The target is a CENP-V/GFA domain-containing protein from Pseudomonadota.

Target sequence: MEGRCTCGEIRYRLTAAPLFVHCCHCTWCQRETGSAFALNALIETAHVEILSGRPETVATPSASGKGQNIARCPACRVALFSHYAGAGHRMAFVRVGTLDDPAACPPDIHIFTTTKQPWVTLDGRVPVMPDYYRRSEHWPAESLTRFQALRAAPA

Starting nanobody, numbered sequentially rather than by an antibody scheme: EVQLVESGGGLVQPGGSLRLSCAASGRIASDTDMAWYRQAPGKGRELVAGIYGGRMTHYADSVKGRFTISRDNAKNTLYLQMNSLRPEDTAVYYCAAAGDDDIVIPGREEDDYAYWGQGTLVTVSS

Predicted structure:
């Protein structure tokens, strides 16, 4: 599946299915996106292929205090994906809204719903977590295997 | 190298309270993920409470509303305040801390933690 920024200067491709899709309702995600939540597809960075253009990395404060590196279009400034770990960038949080077909990546889970905007209605088709969750309880077996391989790789 | 040392365990009556401490030596960032786990006799080790990114907390359903996780970064110490203790809270309690990972660990599990303390025994008995 492919994606782009608004102006089209940056195009990218996901070369594998996402590991898991987060809909995060925390207030940090609301501020960072200017929206009711952030919808991120979690995927190994090696599976995010830049097809054209060169995203600009913007260091941004994060809830963890370690910061996040947001890859943005240098022209239109749309955020495409983030990395939350310090110097390591092995897992990407891809903004689902920048995919050519965002409907292909519905949320697998809603997290931090204690701060969900009250006008957002959830249909109950996927787990709704007041705070966080345990991946062994929710991730598909294939995604758990891929994540274990990612953790085992040298930095 | 990080070493974690738990303290504050002991014998307490049902309904009582205890405060566990986990003193960390070595370098731990103020936003390091940390957690309390416990292991009852004959049972597997289970999550009690976690503090993620230095401020986001999670509690097992069995302790929610009774236990509070917190940390004092100046003292490099993690705490677990345990109130309204029950006999089923009897276990060895372990402190855990994440390593210096270069990836974010979504939905942290037991095997995501690099450092573990030796444990402190809590016995809830009349």
């Amino acid at each position: 599946m492919e994606g782009r920024c608004t102006c089209g200067e940056i195009r990218y491709r996901l070369t594998a299915a996402p590991l898991f899709v987060h809909c995060c309702h925390c207030t940090w995600c609301q501020r960072e996106t200017g929206s009711a939540f952030a919808l991120n597809a979690l995927i190994e960075t090696a599976h995010v292929e830049i097809l054209s253009g060169r995203p600009e990395t913007v260091a941004t404060p994060s809830a963890s205090g370690k910061g996040q590196n947001i890859a943005r279009c240098p022209a239109c400034r749309v955020a495409l994906f983030s990395h939350y770990a310090g110097a390591g960038h092995r897992m990407a949080f891809v903004r689902v809204g920048t995919l050519d077909d965002p409907a292909a990546c519905p949320p697998d889970i809603h997290i931090f719903t204690t701060t969900k905007q009250p006008w957002v209605t959830l249909d109950g088709r996927v787990p709704v977590m007041p705070d966080y969750y345990r991946r062994s309880e929710h991730w598909p077996a294939e995604s758990l295997t891929r994540f274990q391989a990612l953790r085992a790789a040298p930095a | 190298e990080v070493q974690l040392v738990e303290s504050g365990g002991g014998l307490v009556q049902p309904g009582g309270s205890l405060r566990l401490s986990c003193a960390a030596s070595g370098r731990i960032a103020s936003d390091t993920d940390m957690a309390w786990y416990r292991q009852a006799p004959g049972k597997g080790r289970e999550l009690v409470a976690g503090i993620y990114g230095g401020r986001m907390t999670h509690y097992a359903d069995s302790v929610k509303g009774r236990f509070t996780i917190s940390r004092d970064n100046a003292k490099n110490t993690l705490y677990l305040q345990m109130n309204s203790l029950r006999p089923e809270d009897t276990a060895v309690y372990y402190c855990a801390a994440a390593g210096d990972d270069d990836i974010v660990i979504p939905g942290r599990e037991e095997d995501d933690y690099a450092y573990w303390g030796q444990g402190t025994l809590v016995t809830v008995s009349s």

All structures and binding changes here are computed predictions, not laboratory measurements.

## Round 1: E109Y

The E109Y variant is built from the starting design, our first parent, and is predicted to be the weaker binder. Glu109, in the binder's CDR3 loop, forms a salt bridge with target Arg134 and hydrogen-bonds to the backbone of target Arg135 and Ser136. A bulky, neutral ring probably cannot replace that carboxylate, though the variant has no reliable pose to inspect.

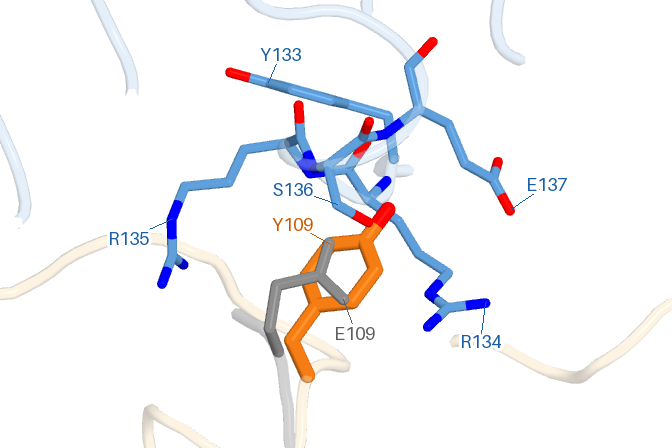
E109Y laid onto the parent's pose near target Arg134, Arg135 and Ser136, with the old side chain gray, the new one orange and target residues blue. Dashes in these pictures mark polar contacts in a single prediction; the description keeps to bonds found in a majority of the models.

## Round 2: I105A

I105A appears to have little effect on predicted binding. Ile105 in CDR3 rests against target Phe147 and Arg151, whereas alanine makes no lasting contact. That packing seems dispensable in this pose, but without a gain the parent stays.

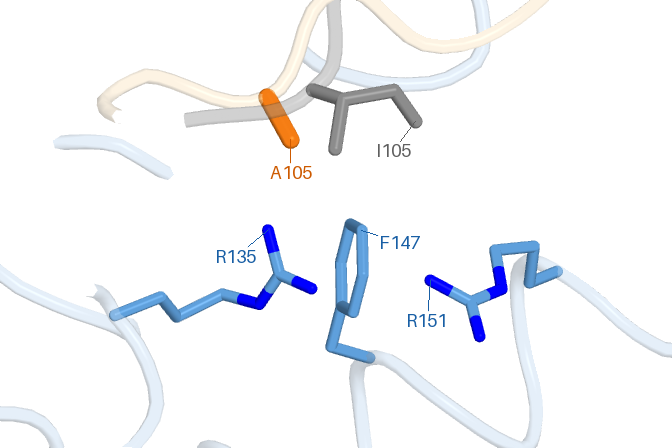
I105A beside target Arg135, Phe147 and Arg151.

## Round 3: M56F, P106Y, E109S, D111W

Under M56F in CDR2 with P106Y, E109S and D111W in CDR3, modelled binding is worse. In the parent, Met56 touches target Phe112, Pro106 occupies a hydrophobic patch, Glu109 holds its polar network, and Asp111 grazes target arginines. The variant cannot be placed confidently, and no single mutation can be blamed.

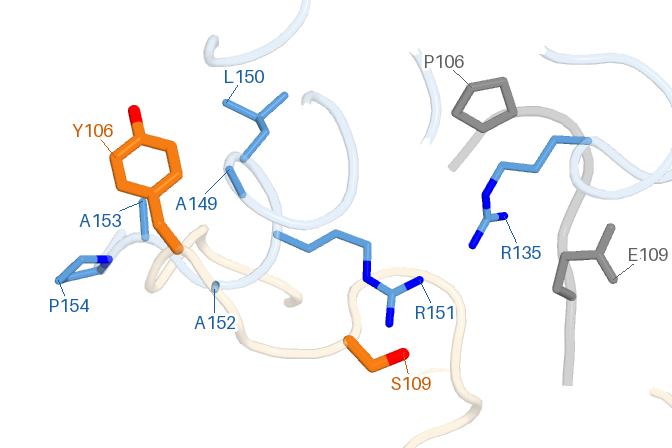
P106Y and E109S laid onto the parent's pose, with target Arg135, Leu150 and Arg151.

## Round 4: D102E

If the binder acquires D102E, the complex is expected to be less stable. Asp102 in CDR3 makes a salt bridge with target Arg90. Glutamate keeps the charge, so its extra length may be the problem, but the variant's pose is too uncertain to tell.

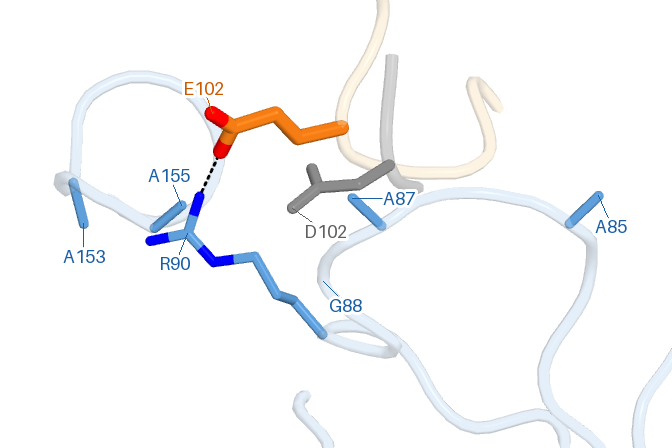
D102E near target Ala87, Gly88 and Arg90.

## Round 5: P106N

Predicted affinity following P106N turns out much higher, and this variant becomes the parent. Pro106 lies against target Leu42, Met91, Trp139 and Phe147; asparagine instead meets target Tyr132, and the binder shifts.

Binder Ile103 now reaches target Ala87, binder Val104 pairs backbones with target Gly86, and binder Arg108 forms a salt bridge with target Asp131. Some contacts go, including binder Asp102's bridge to target Arg90. Proline restricts the backbone, so replacing it plausibly lets the whole loop settle more favorably.

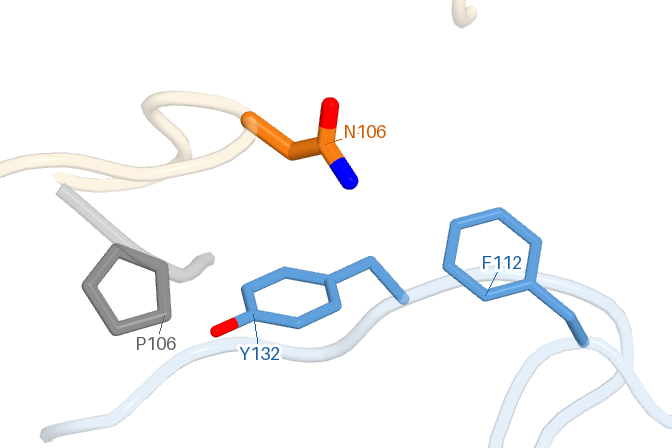
P106N with target Phe112 and Tyr132, the old binder laid onto the new pose.

## Round 6: I103H

Built from the new parent, the I103H variant is predicted to be a far weaker binder. Ile103 in CDR3 nestles among target Ala87, Arg90, Phe147, Leu150 and Arg151. Arginine stems are largely nonpolar, so this site probably suits an aliphatic side chain better than a polar ring. No dependable pose emerges for the variant.

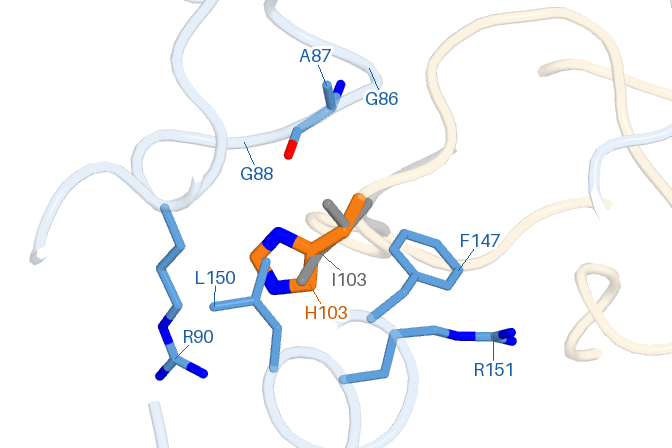
I103H among target Ala87, Arg90, Phe147, Leu150 and Arg151.

## Round 7: D111W

D111W appears to impair modelled binding severely. Although marginal at the start, binder Asp111 now forms salt bridges with target Arg135 and Arg151 and a hydrogen bond with target Gln148. Tryptophan removes the charge and adds bulk. Either could explain the loss, and the uncertain pose cannot separate them.

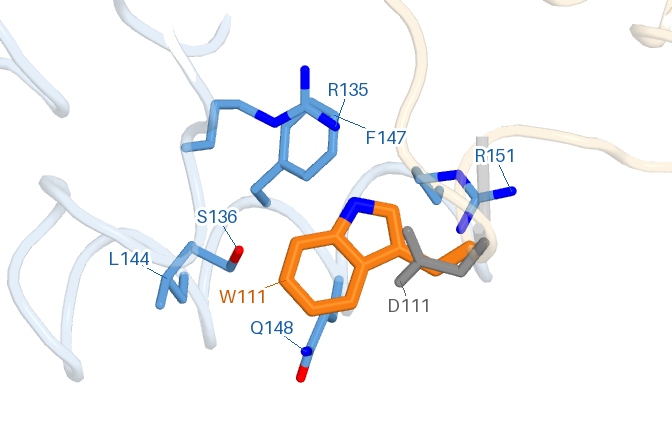
D111W near target Arg135, Gln148 and Arg151.

## Round 8: D102I, I103L, R108F, E109D

Under the CDR3 mutations D102I, I103L, R108F and E109D, computed binding is worse. On the binder, Ile102 only brushes the target, Leu103 keeps most of isoleucine's packing, and Asp109 preserves glutamate's hydrogen bonds. Binder Phe108 still lies along target Tyr132 to Arg134 but lacks arginine's salt bridge to target Asp131. That loss is a reasonable suspect, though it is not isolated.

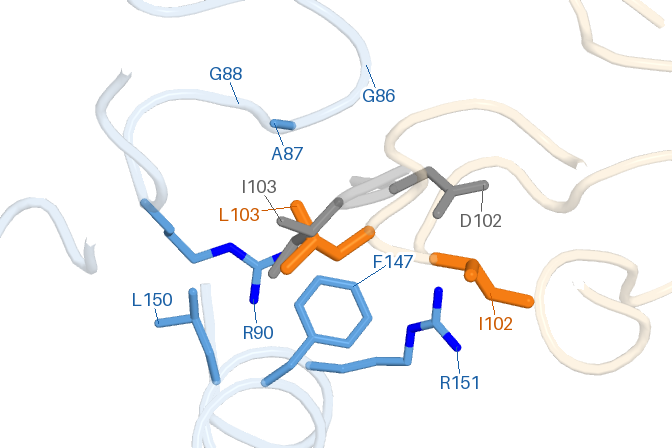
I103L and D102I with target Ala87, Arg90, Phe147 and Arg151.

## Round 9: D102F

With D102F in the binder, the complex is expected to be less stable. Asp102 hardly contacts target Gly86, while phenylalanine reaches target Phe147, Leu150 and Arg151. However, the pose moves, breaking binder Val104's backbone bond to target Gly86 and binder Arg108's bridge to target Asp131. The added packing seems to cost more than it returns.

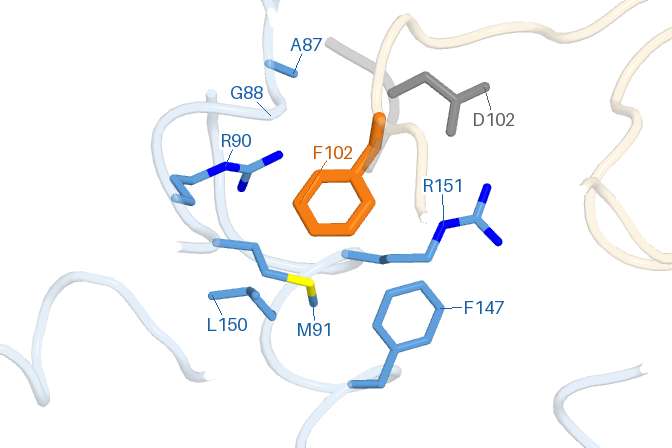
D102F near target Phe147, Leu150 and Arg151.

## Round 10: E109D

Predicted affinity following E109D alone is essentially unchanged, so the parent stays. The shorter acid keeps the salt bridge to target Arg134 and the hydrogen bonds to target Arg135 and Ser136, and adds a bridge to Arg135. This suggests that the loss in round 8 involves the other mutations.

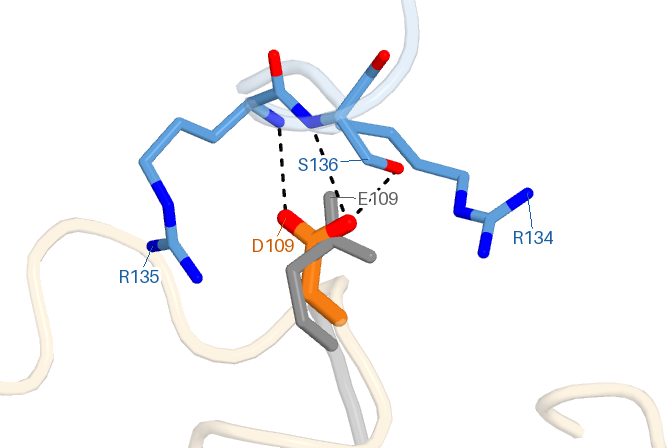
E109D beside target Arg134, Arg135 and Ser136.

## Round 11: G54L

The G54L variant is predicted to be a much stronger binder than its parent, and replaces it. Gly54 in CDR2 only skims target Ser64. Leucine makes a backbone-to-backbone hydrogen bond with that serine and leans on target Gly65. Glycine has the same backbone groups, so leucine may help partly by steadying a flexible loop in a suitable shape.

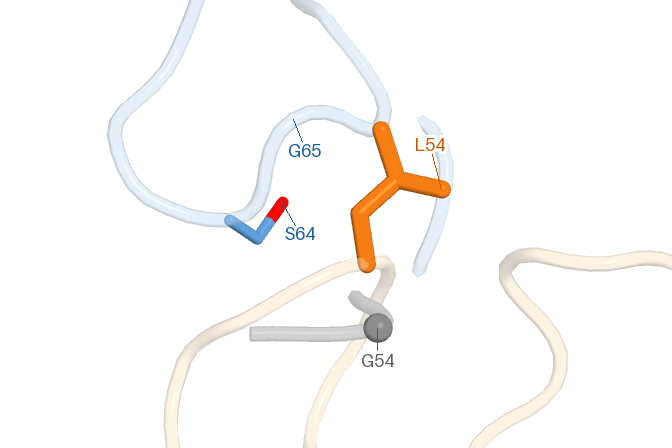
G54L beside target Ser64 and Gly65.

## Round 12: R55N

R55N appears to leave predicted binding about the same and is not kept. Arg55 in CDR2 hydrogen-bonds to the backbone of target Ser62 and Ala63, while asparagine scarcely reaches Ala63. Those bonds may matter little, or a bond gained between binder Asp111 and target Gln148 may compensate.

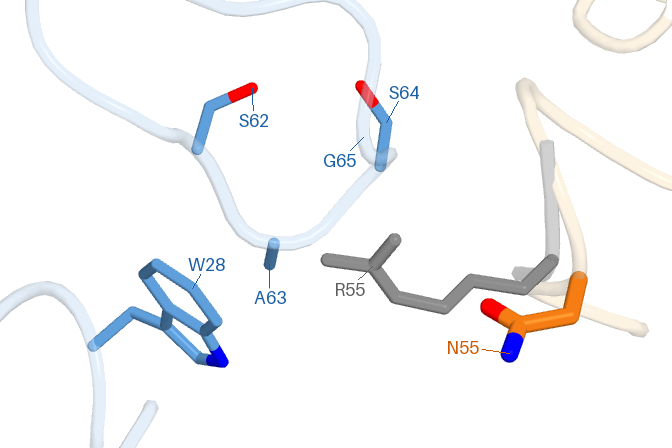
R55N near target Trp28, Ser62 and Ala63.

## Round 13: N106L

Under N106L, modelled binding is worse. Binder Asn106 rests on target Tyr132 and, in this parent, hydrogen-bonds to the backbone of target Tyr133. Leucine is similar in size, but its side chain cannot make that bond; it contacts target Phe112 as the pose shifts. Asparagine's polar amide therefore seems to contribute something beyond the removal of proline.

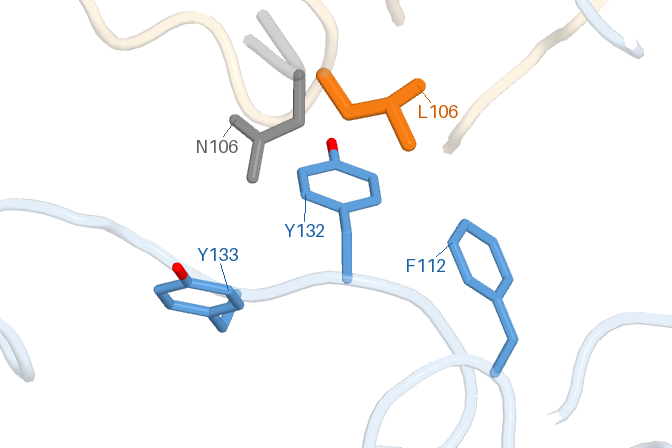
N106L with target Phe112, Tyr132 and Tyr133.

## Round 14: I103A, V104L, N106P, D111T

Assuming the binder acquires I103A, V104L, N106P and D111T, the complex is predicted to be far less stable. Of isoleucine's partners, Ala103 retains only target Ala87. Leu104 gains packing but loses the backbone bond to target Gly86, Pro106 returns to its original patch, and Thr111 gives up the bridges to target Arg135 and Arg151. The pose also shifts, and the blame cannot be divided among these changes.

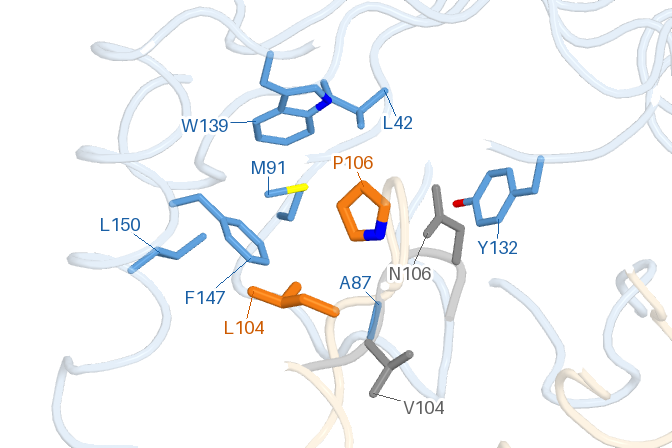
N106P and V104L with target Leu42, Ala87, Trp139 and Phe147, the old binder laid onto the new pose.

## Round 15: Y52G

Computed affinity following Y52G turns out much lower. Tyr52 in CDR2 sits against target Ser64, and glycine loses that contact. Binder Leu54 also loses its backbone bond to that serine, and binder Met56 leaves target Ala63. The ring probably supports the surrounding loop, making it more important than its direct contact suggests.

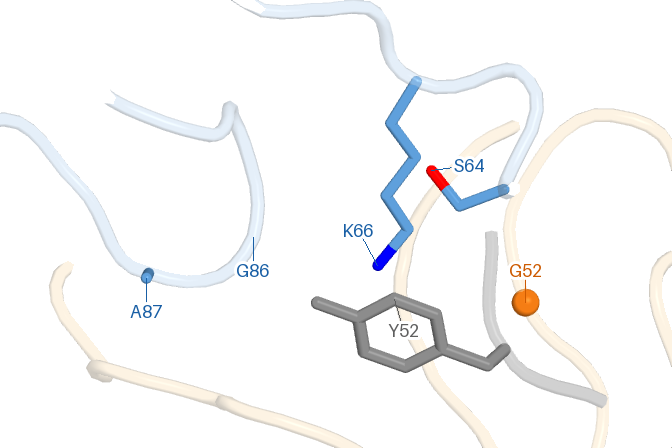
Y52G near target Ser64 and Lys66.

## Round 16: G99K, V104I, I105L, E109D

The variant combining G99K, V104I, I105L and E109D in CDR3 is predicted to be the stronger binder and becomes the parent. Lys99, like glycine, has no persistent target contact, and Ile104 keeps the backbone bond to target Gly86. Leu105 holds target Trp139 but leaves Leu42 and Phe147. Asp109 keeps its hydrogen bonds without the salt bridge to target Arg134.

Elsewhere, binder Asp102 gains a bridge to target Arg151. These contacts do not clearly explain the improvement, so the credit belongs to the set.

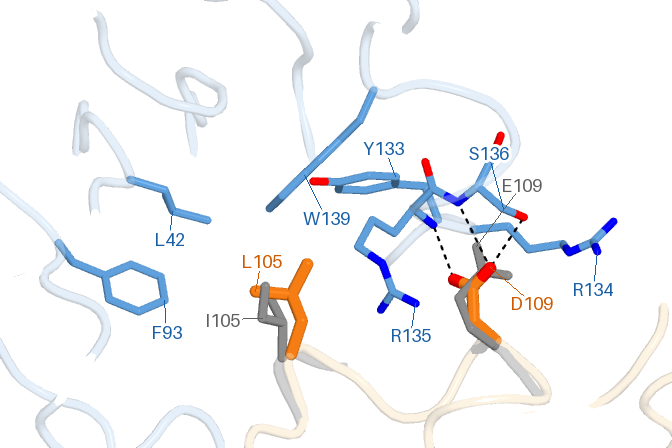
E109D and I105L with target Leu42, Arg134, Arg135, Ser136 and Trp139.

## Round 17: D109Q

D109Q appears to impair predicted binding greatly. Glutamine still hydrogen-bonds to target Arg135 and Ser136 but no longer lies against target Arg134. Despite some new contacts elsewhere, binder Tyr52 leaves target Ser64 and binder Ile104 loses its bond to target Gly86. Since the similarly sized glutamate is tolerated here, losing negative charge beside the target's arginines is a likelier cause than added length.

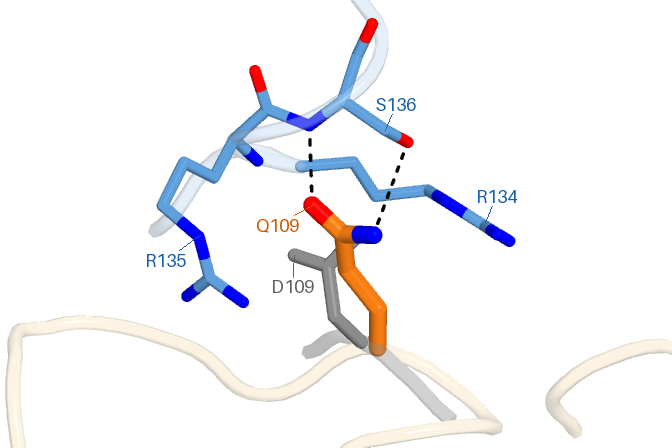
D109Q beside target Arg134, Arg135 and Ser136.

## What this target wants

The best design comes from round 16 and carries G54L, G99K, V104I, I105L, P106N and E109D. It is predicted to bind far better than the start, with a confidently modelled interface.

Final sequence: EVQLVESGGGLVQPGGSLRLSCAASGRIASDTDMAWYRQAPGKGRELVAGIYGLRMTHYADSVKGRFTISRDNAKNTLYLQMNSLRPEDTAVYYCAAAKDDDIILNGRDEDDYAYWGQGTLVTVSS

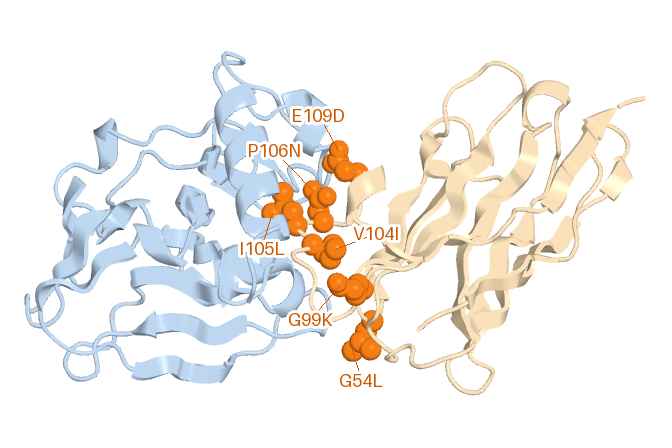
The final complex, with the target pale blue, the binder pale orange and side chains that differ from the start as orange spheres.

The predictions favor an acidic CDR3 facing target Arg134, Arg135 and Arg151, with aspartate or glutamate at binder position 109 and aspartate at 102 and 111. Binder Asp112 joins this network, although it is never varied. They also favor binder Ile103 against target Phe147 and Leu150, a valine or isoleucine at binder position 104 pairing backbones with target Gly86, and a polar binder Asn106 beside target Tyr132 and Tyr133. Binder Arg108 probably helps by meeting target Asp131.

In CDR2, the predictions favor aromatic Tyr52 and aliphatic Leu54 against the target loop around Ser64. Binder positions 55 and 105 look more tolerant. They disfavor glycine at 52 or 54, larger residues at 102, histidine at 103, proline or leucine at 106, and neutral replacements at 109 or 111. Extra hydrophobic contact seems a poor trade when it displaces the loop's hydrogen bonds and salt bridges.